Client: The target is the phosphocarrier protein HPr from Mycoplasmatota: MEREFVVTNEQGIHARPATKLVQLANDFSADLDLLYKGSTVDLKSIMGVLSLGVTRGSLVVIRANGEDENEAIKQITKFFQELNN

The starting antibody Fv, numbered sequentially along each chain, is: VH: DVQLQESGPSLVKPSQTLSLTCSVTGDSITKNNWSWIRKFPGNRLEYMGYVDIDGISTYNPSLKSRISITRDTSKNQYYLDLNSVTTEDTATYYCANYHSRYWGQGTLVTVSA VL: DIVLTQSPATLSVTPGNSVSLSCRASQSVDYYLHWYQQKSHESPRLLIKYVSALMSGIPSRFRGRGRGTRFRLSINSVETEDFGMYFCQQREFLPHTFGGGTKLEIK

Consultant: Every structure and binding outcome here is a computer prediction, not a measurement.

Client: With H: and L: marking the antibody's heavy and light chains, and target residues unprefixed, what does H:N33F/H:Y98N do?

Consultant: Predicted binding is improved, and this mutant becomes the parent. In CDR-H1, H:F33 keeps the contact with N26, adds a backbone hydrogen bond to it and reaches V22. In CDR-H3, H:Y98 rested on N26, whereas the smaller H:N98 only grazes N26 and D27.

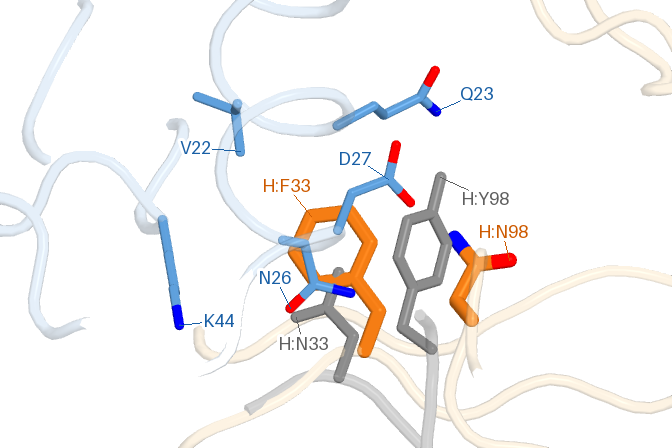
H:N33F/H:Y98N near V22, N26 and D27, with old side chains gray, new ones orange and target residues blue. Dashes in these pictures mark polar contacts in a single prediction; only those that persist from model to model count as bonds in the text.

Client: What about H:N98Y/H:H99S/L:E92F?

Consultant: It scores far below the parent and yields no reliable bound structure. The changes restore the bulky ring, shorten a histidine that touched D27 and remove the charge that paired L:E92 with K20. Any could contribute.

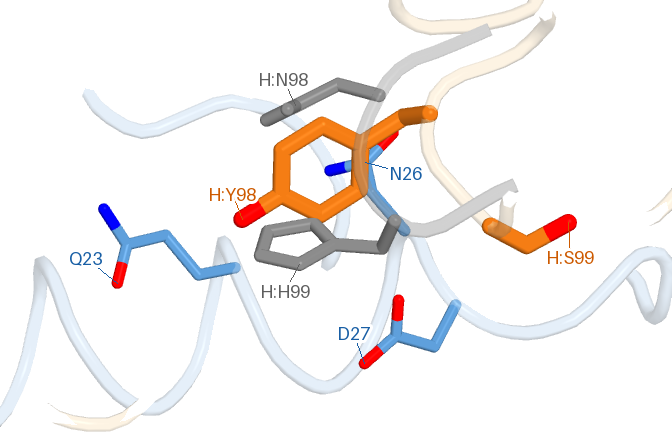
H:N98Y/H:H99S near Q23, N26 and D27.

Client: And H:N98Y alone?

Consultant: The modelled interaction gets much weaker, again without a dependable placement. Since H:N98 makes only light contact, its advantage may be that it fits where tyrosine crowds the target helix.

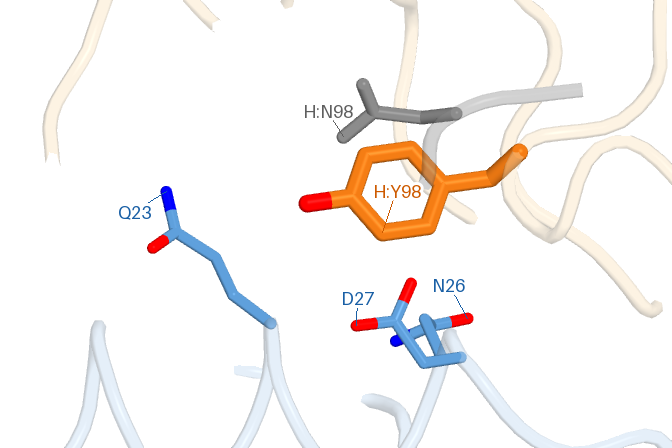
H:N98Y near Q23, N26 and D27.

Client: How does H:N98Y/H:H99S/L:L94E fare?

Consultant: Predicted binding is reduced, so the parent stays. H:Y98 lies against Q23 and N26, H:S99 still meets D27, and L:E94 skims Q23 as leucine did. The H:F33 backbone bond to N26 disappears, while L:E92 gains one to K20. The companion changes seem to soften the tyrosine's cost.

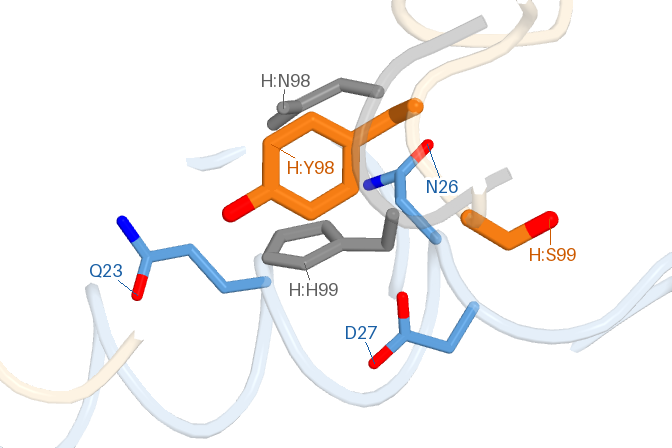
H:N98Y/H:H99S near Q23, N26 and D27.

Client: What happens with H:F33L/L:S52E/L:L94E?

Consultant: This scores above the parent and replaces it. H:L33 keeps the N26 contact but gives up V22 and the backbone bond, while H:N98 gains a hydrogen bond to D27. L:E52 brings a negative charge to the fringe of K74 and K78, where serine made no lasting contact, and L:E94 drifts off Q23. No single change can take the credit.

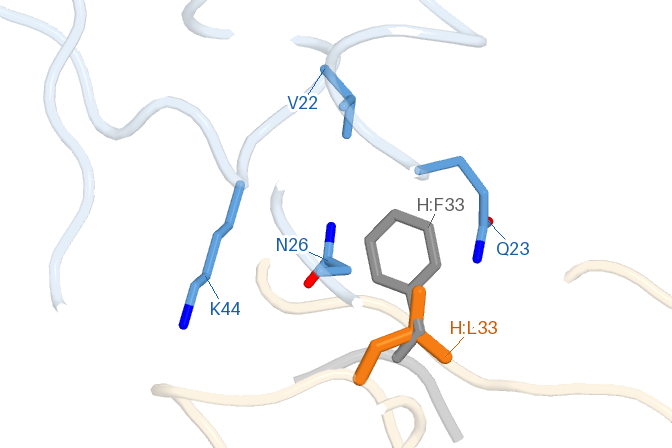
H:F33L near V22, Q23 and N26.

Client: And H:L33V?

Consultant: The modelled interaction gets stronger, making this the new parent. Valine touches N26 as leucine did, and H:N98 now settles against D27. The shorter side chain probably lets CDR-H3 sit closer to the helix.

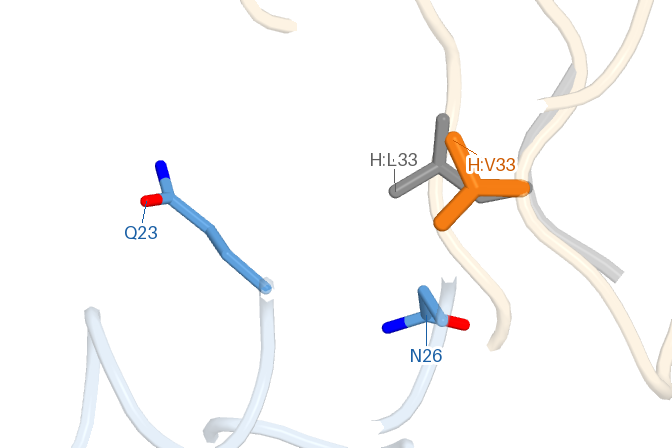
H:L33V near Q23 and N26.

Client: What does H:I56L/L:H96Y do?

Consultant: Predicted binding is sharply reduced. H:L56 preserves the contact with M47, and L:Y96 brushes Q23, where histidine had no steady partner. The visible damage is at D27, which loses its hydrogen bond to H:N98 and its close fit against H:N98 and L:R91.

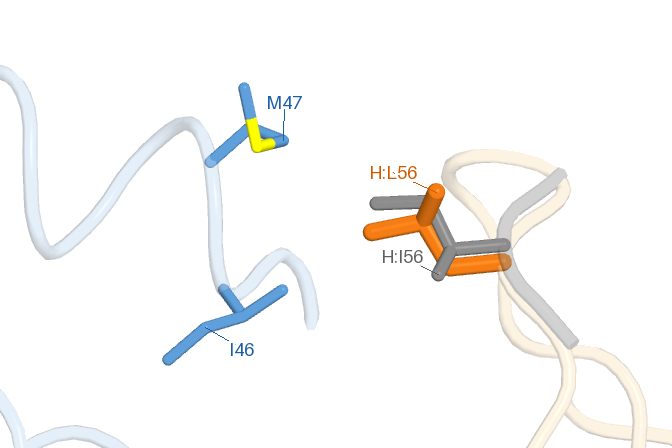
H:I56L near I46 and M47.

Client: How does H:N98Y do on this parent?

Consultant: It scores far below it. Tyrosine trades the hydrogen bond with D27 for contact with N26. H:H99 also comes away from F28 and S29, and H:I53 from D42, suggesting that the ring displaces neighboring loops.

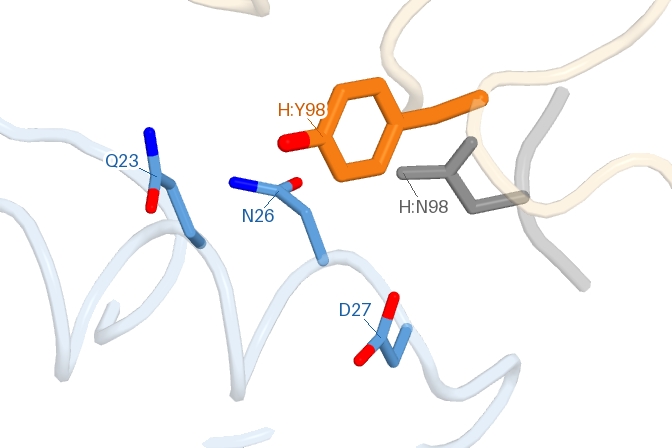
H:N98Y near Q23, N26 and D27.

Client: And L:H96Y by itself?

Consultant: The modelled interaction gets weaker. This CDR-L3 change brushes Q23 and is enough to reproduce the losses at D27 seen with H:I56L/L:H96Y. That pair fell further, so H:I56L apparently adds a cost the contacts don't explain.

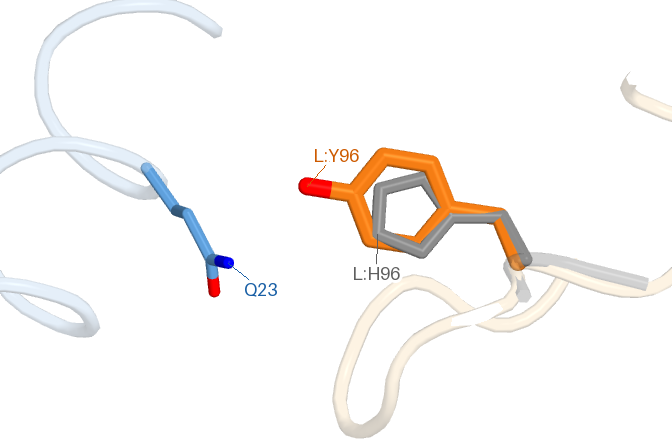
L:H96Y near Q23.

Client: What about H:V33F/H:I53T/H:H99S?

Consultant: Predicted binding is greatly reduced. H:F33 regains V22 and the backbone bond to N26, but H:T53, though bonded to the K44 backbone, loses isoleucine's contacts with D42 and S45. H:S99 keeps D27 while dropping F28 and S29. The hydrogen bonds from H:D54 to I46 and from H:N98 to D27 also go.

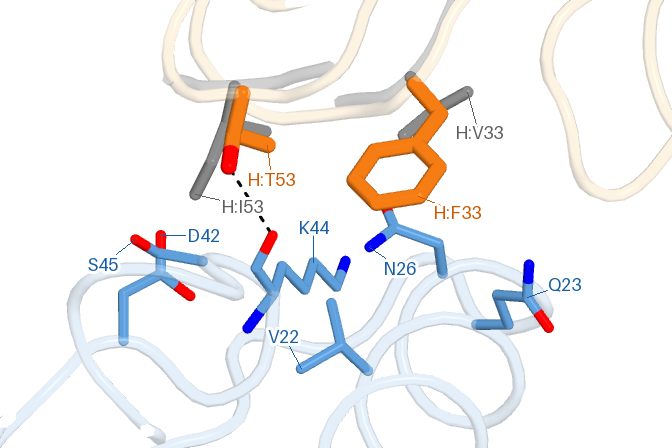
H:V33F/H:I53T near V22, N26, D42, K44 and S45.

Client: And H:V33F/L:R91K?

Consultant: That scores below the parent. H:F33 reaches V22, and H:Y50 gains a hydrogen bond to Q23. Lysine keeps the salt bridge to D27 but lacks arginine's snug contact, while H:N98 loses its hold on D27 and L:E92 its backbone bond to K20. Keeping the charge does not guarantee keeping the fit.

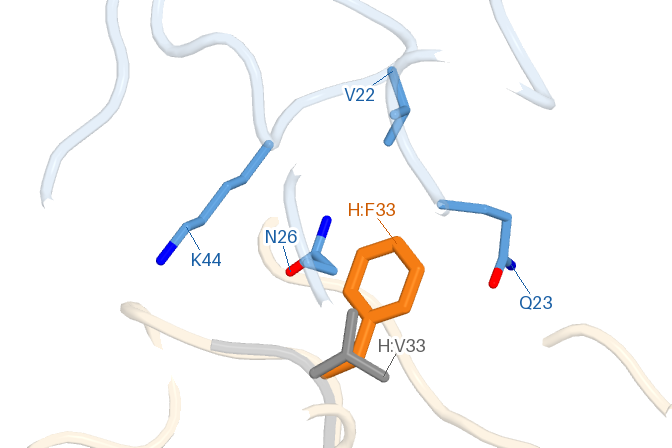
H:V33F near V22, Q23 and N26.

Client: What comes of H:D54F?

Consultant: The modelled interaction gets far weaker, and no trustworthy complex emerges. In CDR-H2, H:D54 hydrogen-bonds to S45 and the backbone of I46 and M47. A carboxylate suits the exposed backbone amides at the start of a helix, and phenylalanine cannot accept those bonds.

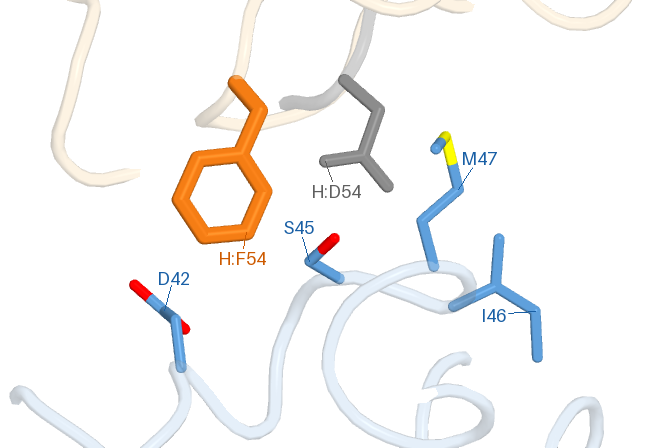
H:D54F near S45, I46 and M47.

Client: How about L:Y50S/L:E94H?

Consultant: It falls far below the parent, with no credible binding position. In CDR-L2, L:Y50 lies against L24, D27, F28 and Q75 and hydrogen-bonds to D27, a span serine cannot cover. That is the likelier cause, but L:E94, which bonds to Q23 in this parent, is replaced too.

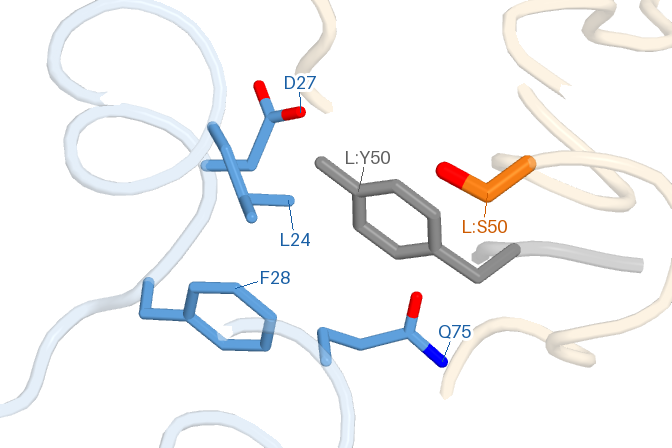
L:Y50S near L24, D27, F28 and Q75.

Client: And L:E92F alone?

Consultant: Predicted binding is much reduced. The backbone bond to K20 survives, but the salt bridge cannot, and H:N98 and L:R91 loosen against D27. The charge pair may help seat CDR-L3 along the helix.

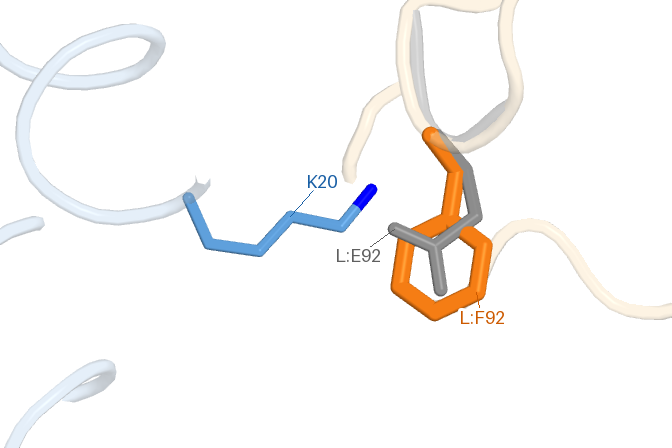
L:E92F near K20.

Client: What does H:Y50G/H:I56V/L:E94R give?

Consultant: A much weaker modelled interaction. H:G50 loses tyrosine's slight touch on Q23, H:V56 no longer reaches M47, and L:R94 merely grazes Q23 where glutamate hydrogen-bonded. Contacts with D27 and K20 loosen too, and the causes cannot be separated.

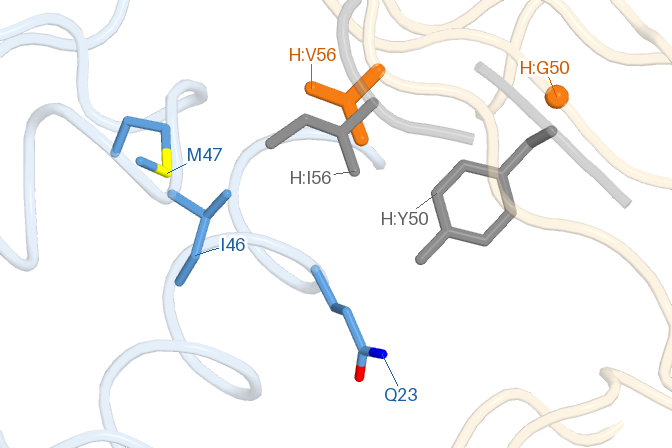
H:Y50G/H:I56V near Q23, I46 and M47.

Client: And H:K31R/L:E52D/L:R91S?

Consultant: It scores far below the parent. H:R31 skims K44 as lysine did, while the shorter L:D52 loses the salt bridge to K74. L:S91 makes a backbone bond to K20 but abandons the salt bridge to D27, plausibly the main cost. H:N98 loosens against D27, and L:E94 loses its bond to Q23.

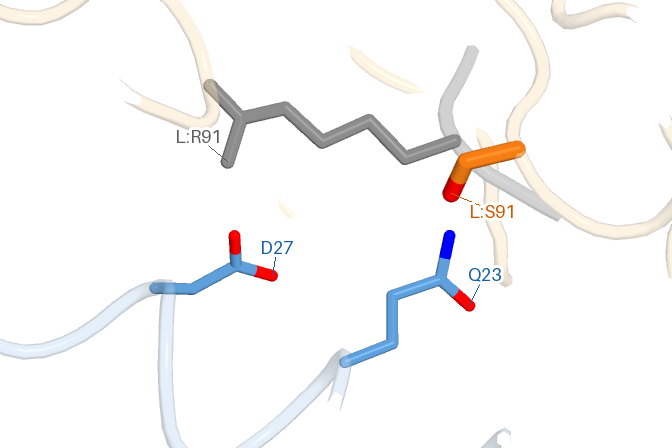
L:R91S near Q23 and D27.

Client: What about H:N32Y/L:E52D?

Consultant: Predicted binding is improved, and this becomes the parent. Asparagine only brushed N26 and K44, whereas H:Y32 rests on S29 in the loop after the helix. L:D52 gives up the K74 salt bridge and sits near the like-charged E71, and H:H99 leaves D27. The tyrosine therefore looks the likelier source of the gain, though it is not tested alone.

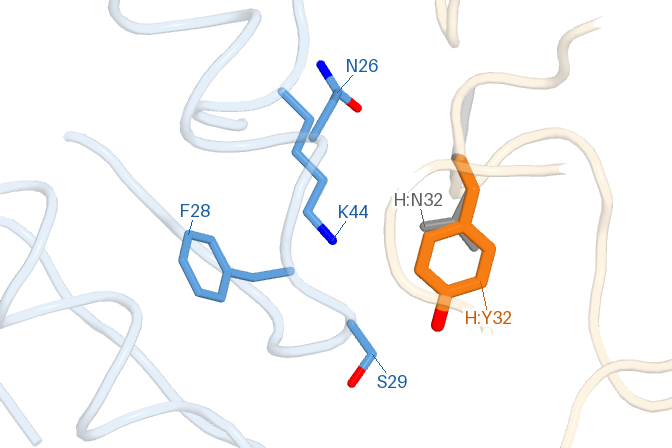
H:N32Y near N26, F28, S29 and K44.

Client: And H:T58Y/H:N98Y/H:H99S?

Consultant: The modelled interaction gets much weaker. Neither residue at H:58 engages the target. H:Y98 exchanges the D27 hydrogen bond for contact with Q23 and N26, and H:S99 touches D27 in place of F28 and S29. H:Y32 slips off S29, and L:R91 fits less closely against D27.

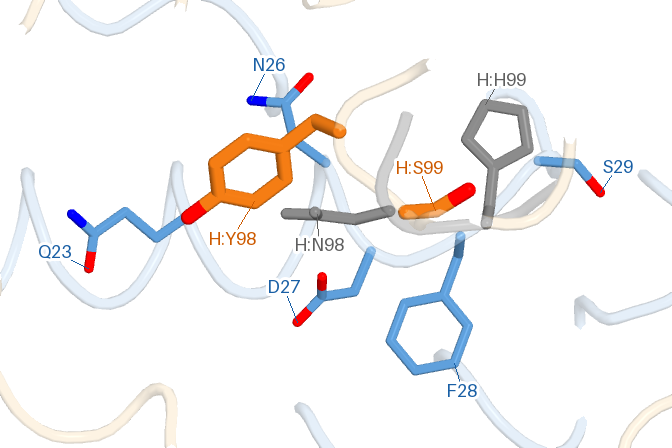
H:N98Y/H:H99S near Q23, N26, D27, F28 and S29.

Client: Which design comes out best overall?

Consultant: The parent made by H:N32Y/L:E52D, which scores far above the start and has a confidently predicted interface. Relative to the start, it carries H:N32Y/H:N33V/H:Y98N/L:S52D/L:L94E: VH: DVQLQESGPSLVKPSQTLSLTCSVTGDSITKYVWSWIRKFPGNRLEYMGYVDIDGISTYNPSLKSRISITRDTSKNQYYLDLNSVTTEDTATYYCANNHSRYWGQGTLVTVSA VL: DIVLTQSPATLSVTPGNSVSLSCRASQSVDYYLHWYQQKSHESPRLLIKYVDALMSGIPSRFRGRGRGTRFRLSINSVETEDFGMYFCQQREFEPHTFGGGTKLEIK

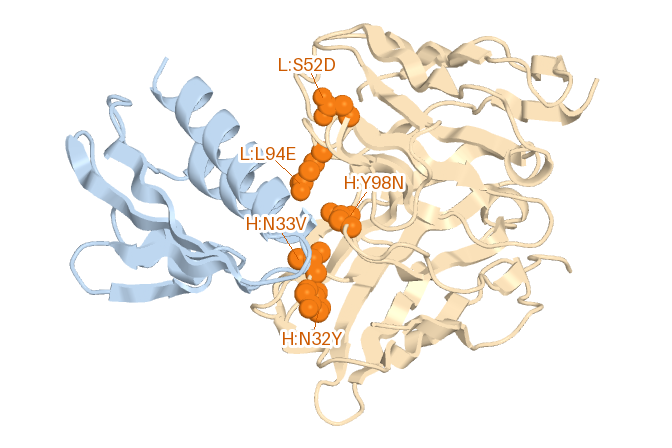
The whole final complex, with the target pale blue, the binder pale orange and side chains that differ from the start as orange spheres.

Client: So what does this target want from a binder?

Consultant: The predictions favor a close fit around D27, with a small polar asparagine at H:98, arginine at L:91 and tyrosine at L:50, whose ring also covers L24 and F28. Along the same helix they favor a compact valine at H:33 against N26 and glutamate at L:92 for K20, with L:E94 bonding to Q23. A second anchor is aspartate at H:54, bonded to S45 and the I46 and M47 backbone, flanked by isoleucines at H:53 and H:56. H:Y32 and H:H99 cover the S29 loop, and framework residues L:K49 and L:R67 pair with D68 and E82, though these roles are not tested singly.

The predictions disfavor tyrosine at H:98 or L:96 and phenylalanine in place of the acids at H:54 or L:92. Extra contact from a larger side chain tends not to pay when it disturbs the fit around D27.